Student: The target is a DUF3795 domain-containing protein from Eubacteriales.

Target sequence: MDKLIAYCGINCSTCPLFIATSTENISLKQELADKWGEIYKRTFDIEEMKCYGCKSGRKFFLSDKCNITQCNTSKGIHTCKQCSNSPCKRINEFYEWQKNNKTGVEFI

Starting nanobody, numbered sequentially: QVQLVESGGGLVQAGGSLRLSCAASGFTDNYLLLAWYRQAPGKEREWVAAIIRKDGSIKYADSVKGRFTISRDNAKNTVYLQMNSLKPEDTAVYYCYVFEDPIYWGQGTQVTVSA

Co-folded model of the target and the binder:
Amino acid sequence: MDKLIAYCGINCSTCPLFIATSTENISLKQELADKWGEIYKRTFDIEEMKCYGCKSGRKFFLSDKCNITQCNTSKGIHTCKQCSNSPCKRINEFYEWQKNNKTGVEFI
Amino acid sequence: QVQLVESGGGLVQAGGSLRLSCAASGFTDNYLLLAWYRQAPGKEREWVAAIIRKDGSIKYADSVKGRFTISRDNAKNTVYLQMNSLKPEDTAVYYCYVFEDPIYWGQGTQVTVSA
Repeated sequence: MDKLIAYCGINCSTCPLFIATSTENISLKQELADKWGEIYKRTFDIEEMKCYGCKSGRKFFLSDKCNITQCNTSKGIHTCKQCSNSPCKRINEFYEWQKNNKTGVEFI
Repeated sequence: QVQLVESGGGLVQAGGSLRLSCAASGFTDNYLLLAWYRQAPGKEREWVAAIIRKDGSIKYADSVKGRFTISRDNAKNTVYLQMNSLKPEDTAVYYCYVFEDPIYWGQGTQVTVSA
């Protein structure tokens, strides 16, 4: 199982937050916090800017509320691509939101 | 739009060296992150070296630390990856990466290290 492919299909290995976490770089974390703060309409503390992928157990805190993660785990699947209903309305709306807001994530 | 073109890949024996270049056009120096990634057959892309703009720091993945050097020539808008003491495990397609909102990738350049 590839722990760096998110349930939603985000490629964690190319995600800026994963890079900021892996390099332990405060300046990159702060710039990303500022960028995502504007996108998500909230303030992010440096302590919150940590993610080793949603399957790692040490994930970005917004992932705890992620409906796509909850859906995958309730079905016992590892990505939405394994779901017989894919692509569904929920995942399509998620893709479009990420694209429209330019969060810097890439999908496989 | 930023366009990235890699060059300098090739076949080299283990223990040898290569220098990769990434020519950038449309680059505004507004980037957050410059990096080299690599992708071996059957594996995912992984970052190997990065320059963070704001503090100027340079970071390396543990697997290449001490062997690879990332640098930038601002006058030529070119990012380099000097790869020394190459191992067969370094065989991959190497990609130039810029995070400047959004992410930009080059087309990749093949590096093959023979035993």

Tutor: Every structure and outcome here is a computed prediction, not a laboratory measurement.

Student: The first trial makes the binder swaps L33->I, D55->F and S57->D. Is that a predicted upgrade for binding?

Tutor: No, a downgrade. L33 in CDR1 lies against target I19, while in CDR2, D55 hydrogen-bonds to target N25 and S27, and S57 to N25. The variant has no reliable placement, so lost hydrogen bonds are only a possible cause. The starting design remains the parent sequence.

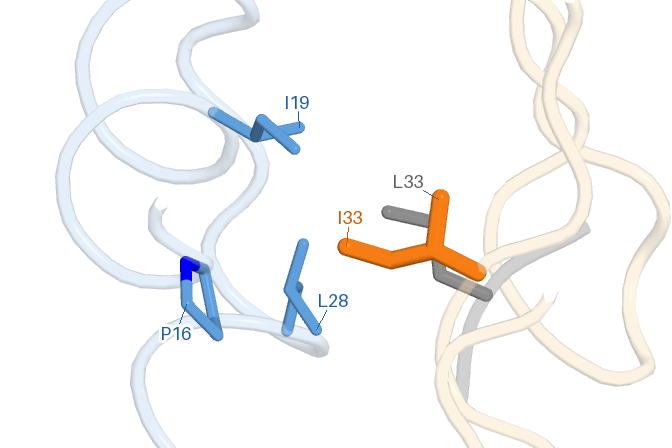
L33->I near target P16, I19 and L28, with the old side chain gray, the new one orange and target residues blue. The close-ups each come from a single predicted structure, whose polar contacts are dashed; a bond that most other predictions lack is treated as absent in the text.

Student: Is the K59->F, F99->Y variant a stronger predicted binder?

Tutor: Yes, stronger. In CDR2, F59 keeps the lysine's contact with target T23 and adds N25. In CDR3, Y99 still meets target P16 and K35, trades G104 for L32, and hydrogen-bonds to the T103 backbone. Broader packing and the new hydroxyl plausibly outweigh the loss of binder S57's hydrogen bond. Both swaps enter the parent sequence.

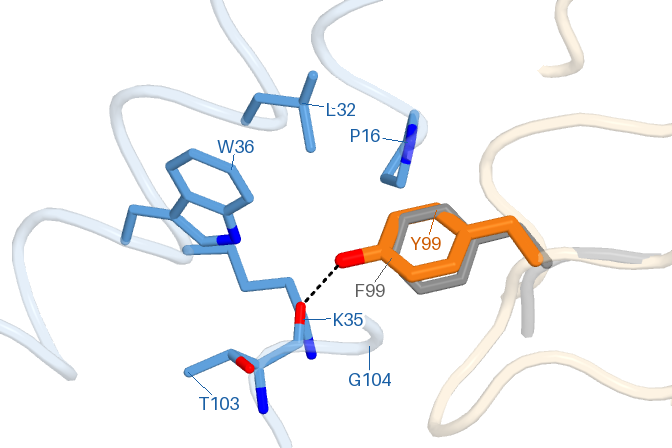
F99->Y among target P16, L32, K35, W36, T103 and G104.

Student: With D55->V, S57->D and Y99->R, is the binder expected to hold the target more tightly?

Tutor: No, far less tightly, and its position becomes uncertain. Valine cannot make D55's hydrogen bonds, and arginine replaces a well-seated ring with a positive charge near target K35. Either could hurt, as could the new acid at 57.

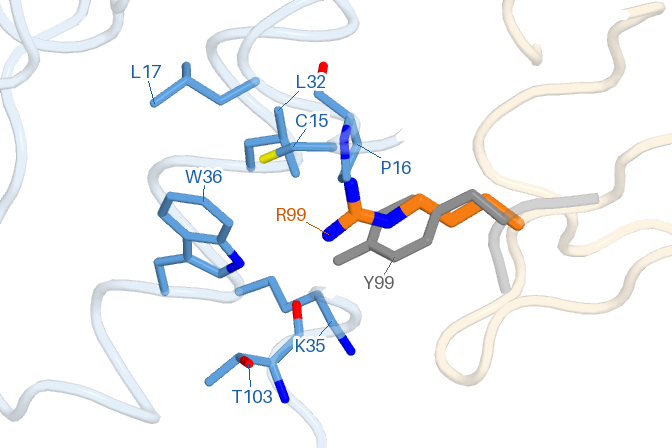
Y99->R laid onto the earlier design's pose, near target P16, L32, K35 and T103.

Student: How would you classify the modelled effect of I52->V with D55->W on affinity?

Tutor: Strongly detrimental. I52 in CDR2 rests on target N25 and L28, and valine has less reach. Tryptophan puts bulk where a small acid accepts hydrogen bonds. These are inferences, since no dependable bound structure emerges.

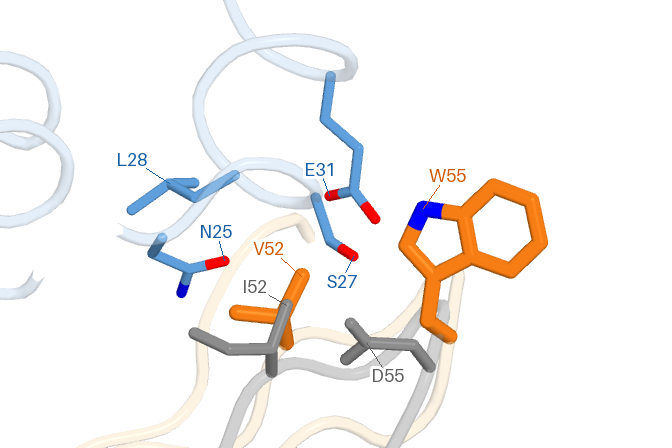
I52->V and D55->W beside target N25, S27, L28 and E31.

Student: If D55->Y and Y97->F were the only differences from the parent sequence, would predicted binding stay the same?

Tutor: No, it would fall sharply. Y97 in CDR3 touches target I19 and hydrogen-bonds to the T14 backbone, which requires the hydroxyl that phenylalanine lacks. D55's bonds are also at stake, and the variant's placement is too uncertain to say more.

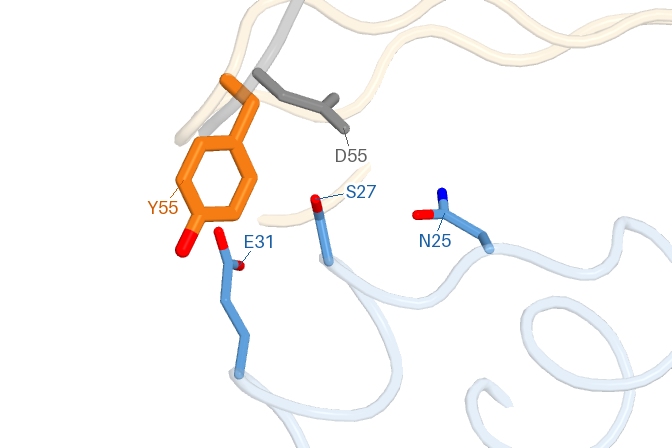
D55->Y near target N25, S27 and E31.

Student: Is computed binding lower or higher after L32->R, D55->T and S57->D?

Tutor: Much lower. Binder L32 in CDR1 leans on target E31, so arginine could in principle form a salt bridge, but the variant finds no convincing fit. Threonine may be a poor substitute for D55's carboxylate, though the swaps cannot be separated.

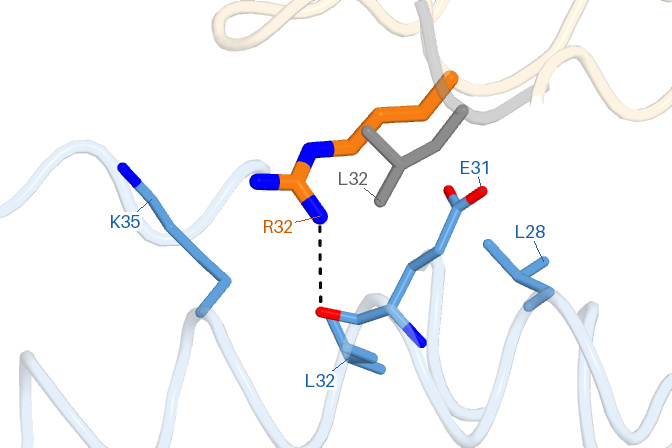
L32->R facing target L28, E31, L32 and K35.

Student: Is Y99->F with I103->V a predicted upgrade?

Tutor: No, a downgrade. F99 keeps the ring's packing but loses the bond to the target T103 backbone. In CDR3, the shorter V103 still reaches target G104 but no longer E106. Binder Y97 also lets go of T14 and I19, so several losses may contribute.

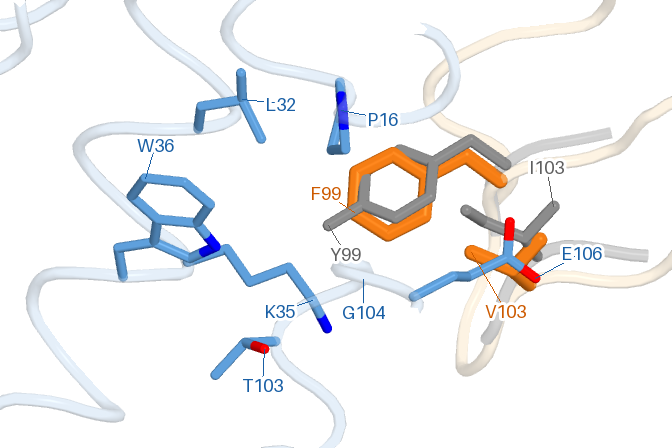
Y99->F and I103->V with target P16, K35, T103, G104 and E106.

Student: Is the K54->Y, D101->V variant predicted to be stronger?

Tutor: No, weaker. Y54 in CDR2 touches target S27 and E31 as lysine does, but without a charge to complement E31. In CDR3, valine turns D101's salt bridge with target K35 into a plain contact. Binder D55 also loses its bond to N25, and a new bond from Y99 to target W36 apparently fails to compensate.

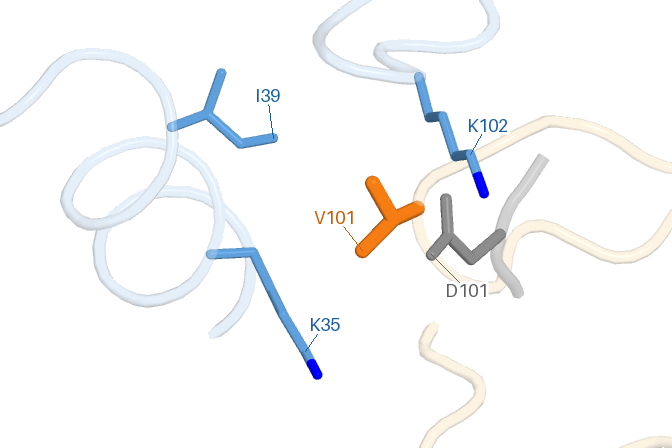
D101->V near target K35, I39 and K102.

Student: Does the S57->N, I103->H variant bind more tightly in the prediction?

Tutor: No, far less tightly. S57 only grazes target N25, while I103 sits against target G104 and E106. A polar ring may suit that spot poorly, but without a trustworthy pose, neither swap can be singled out.

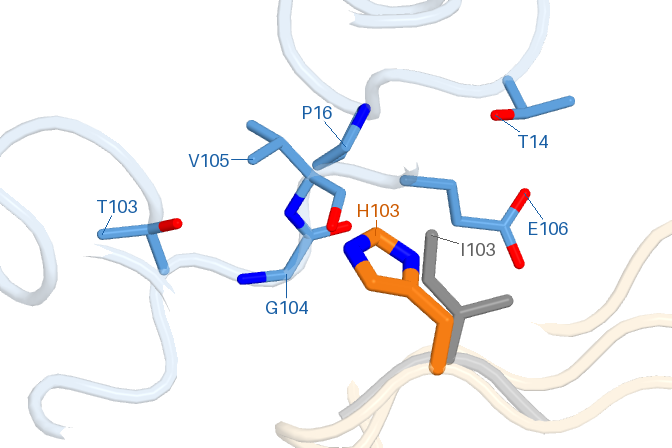
I103->H laid onto the earlier design's pose, near target T14, P16, G104 and E106.

Student: Is P102->Q enhancing, neutral or detrimental for predicted affinity?

Tutor: Enhancing. This CDR3 proline makes no lasting contact, and glutamine merely brushes target G104. Elsewhere, binder L32 gains target L28, L33 gains P16 and I103 gains T14, while Y97 loses I19. Removing proline's backbone constraint may let the loop settle better. Q102 joins the parent sequence.

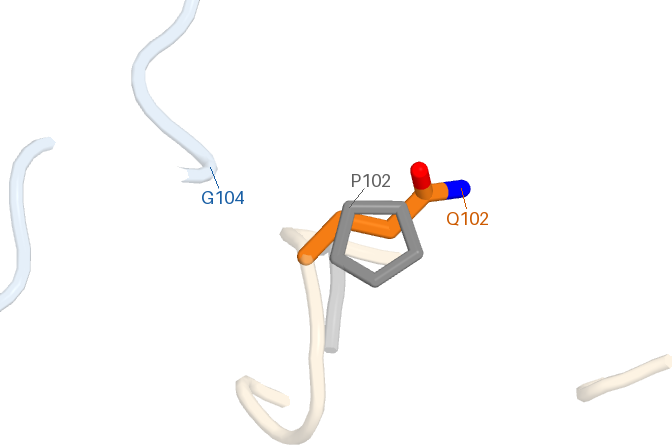
P102->Q beside target G104.

Student: Would predicted binding stay the same with L32->W and Q102->N?

Tutor: No, it would drop steeply, leaving no clear pose. Binder L32 now fits against target L28 and E31, where tryptophan may be too bulky. Asparagine shortens a side chain that hardly meets the target, so the contacts say little about its part.

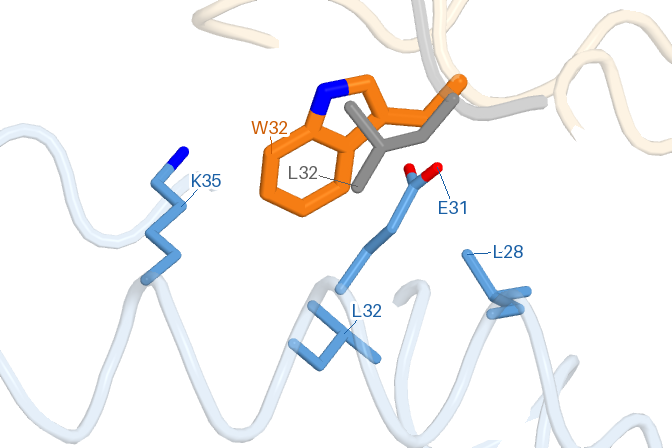
L32->W facing target L28, E31, L32 and K35.

Student: Is modelled binding lower or higher after L32->F, D55->L and Y97->L?

Tutor: Far lower. Phenylalanine adds bulk against the target helix bearing L28 and E31, and the leucines cannot make side-chain hydrogen bonds to target N25, S27 or T14. The variant cannot be placed reliably, so all remain suspects.

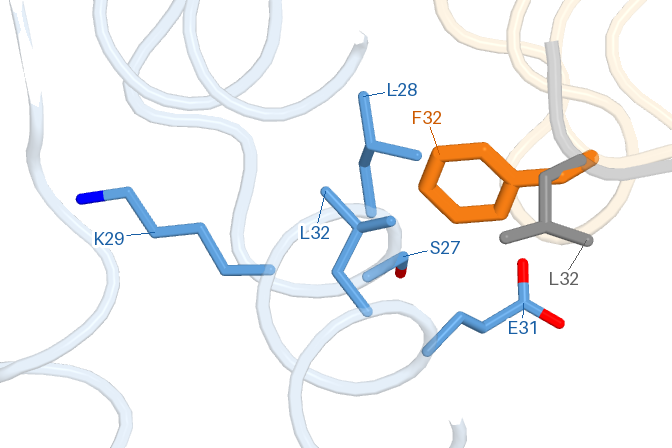
L32->F laid onto the earlier design's pose, near target S27, L28, E31 and L32.

Student: Is I58->T an upgrade for predicted binding?

Tutor: No, a sideways move. Neither side chain at this CDR2 position steadily touches the target. Binder K54 gains a salt bridge to target E31 and Y99 a bond to W36, while framework Y37 and W47 lose I19. These shifts seem to cancel, and the parent sequence stays.

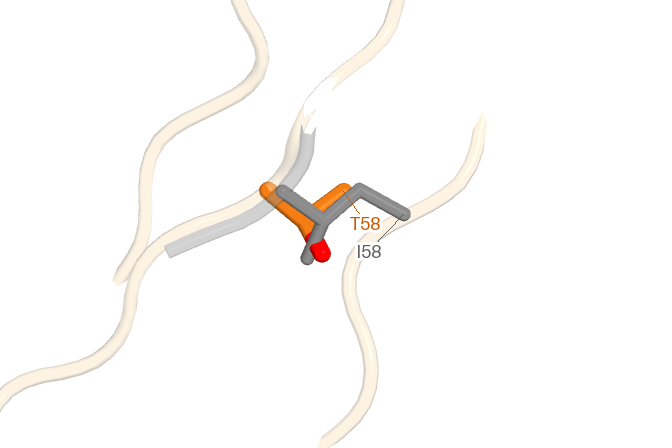
I58->T, with no target residue close enough to draw.

Student: Is the I52->M, S57->N, I58->T variant a stronger predicted binder?

Tutor: Yes, stronger. Flexible M52 gives up target N25 but stretches along S27, L28 and E31, and the longer N57 hydrogen-bonds to N25. Binder F59 gains I19 and L28, and Y99 bonds to W36, although L32 and L33 shed contacts. T58 is neutral alone and still makes no contact, so the other two probably matter more. All three enter the parent sequence.

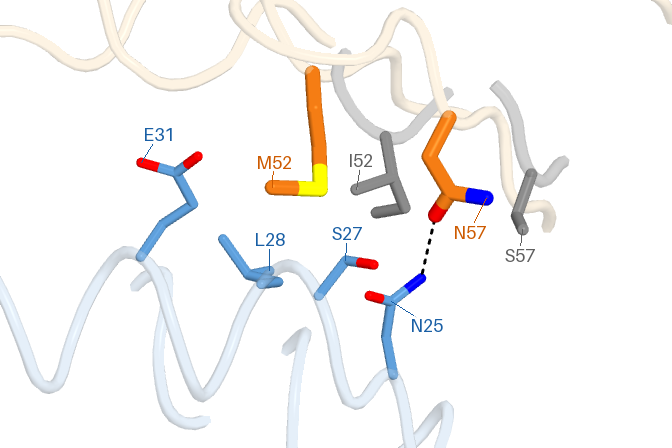
I52->M and S57->N against target N25, S27, L28 and E31.

Student: Is F59->K with Q102->Y expected to bind more tightly?

Tutor: No, much less tightly. Lysine keeps target T23 and N25 but loses the hydrophobic I19 and L28, and binder W47 loses I19 too. Y102 only skims target K99, K102 and G104. The lost nonpolar packing is a likely cause, though it is not isolated.

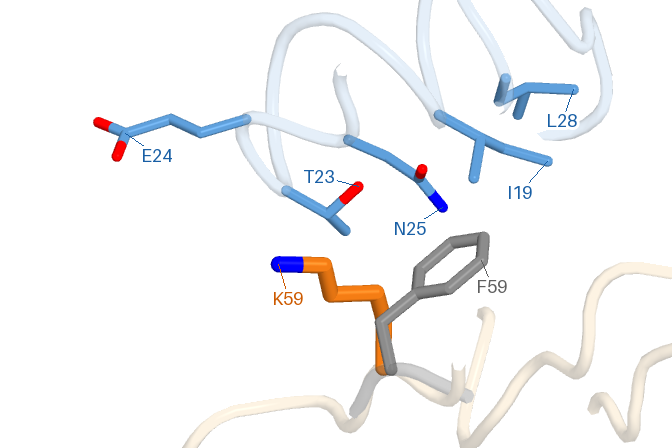
F59->K near target I19, T23, N25 and L28.

Student: How would you classify L32->R with E100->Y for computed affinity?

Tutor: Strongly detrimental. R32 forms a salt bridge with target E31, but binder M52 loses E31, L33 loses L28 and W47 loses I19. In CDR3, E100's backbone bond to target K35 gives way to a faint contact, although Y99 and D101 gain bonds to K35. The new polar links apparently fail to repay what is disturbed.

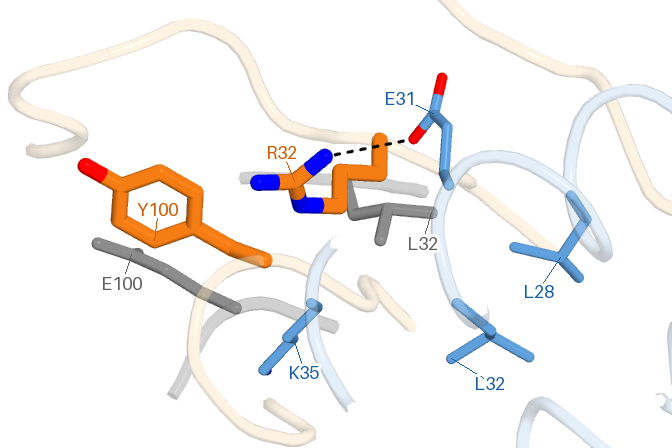
L32->R and E100->Y near target L28, E31, L32 and K35.

Student: Which design comes out best overall?

Tutor: The one carrying I52->M, S57->N, I58->T, K59->F, F99->Y and P102->Q. Its predicted binding is far better than the starting design's, with moderate confidence in the interface.

Final sequence: QVQLVESGGGLVQAGGSLRLSCAASGFTDNYLLLAWYRQAPGKEREWVAAIMRKDGNTFYADSVKGRFTISRDNAKNTVYLQMNSLKPEDTAVYYCYVYEDQIYWGQGTQVTVSA

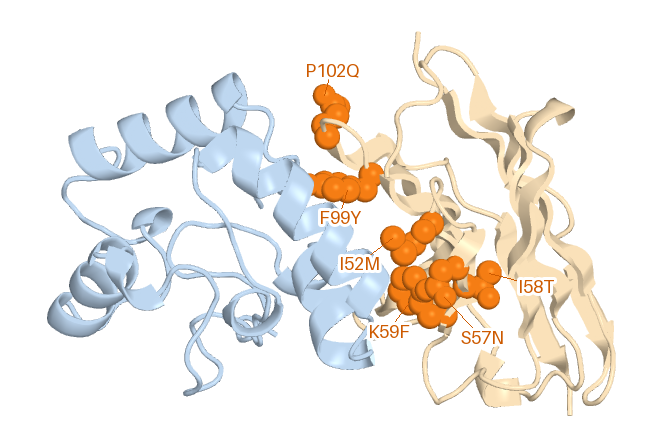
The final complex, with the target pale blue, the binder pale orange and side chains that differ from the start as orange spheres.

Student: What does this target want from a binder?

Tutor: The predictions favor nonpolar cover for target I19, T23 and L28, supplied by binder W47, F59 and a flexible M52. Next to these, they favor compact polar groups, with D55 bonding to target S27 and N57 to N25.

They also favor aromatics that can hydrogen-bond. Binder Y99 lies against target P16, L32 and K35 while bonding to W36 and the T103 backbone. Y37 and Y97 bond to the target backbone at S13 and T14, and W105 to E106. Glutamine is preferred over proline at binder 102, probably for its effect on the loop.

They disfavor replacing D55, putting aromatics or arginine at binder 32, removing the tyrosine hydroxyls at 97 and 99, returning to lysine at 59, and changing I103, E100 or D101. Each warning comes from combined swaps, so it holds less firmly for any single position.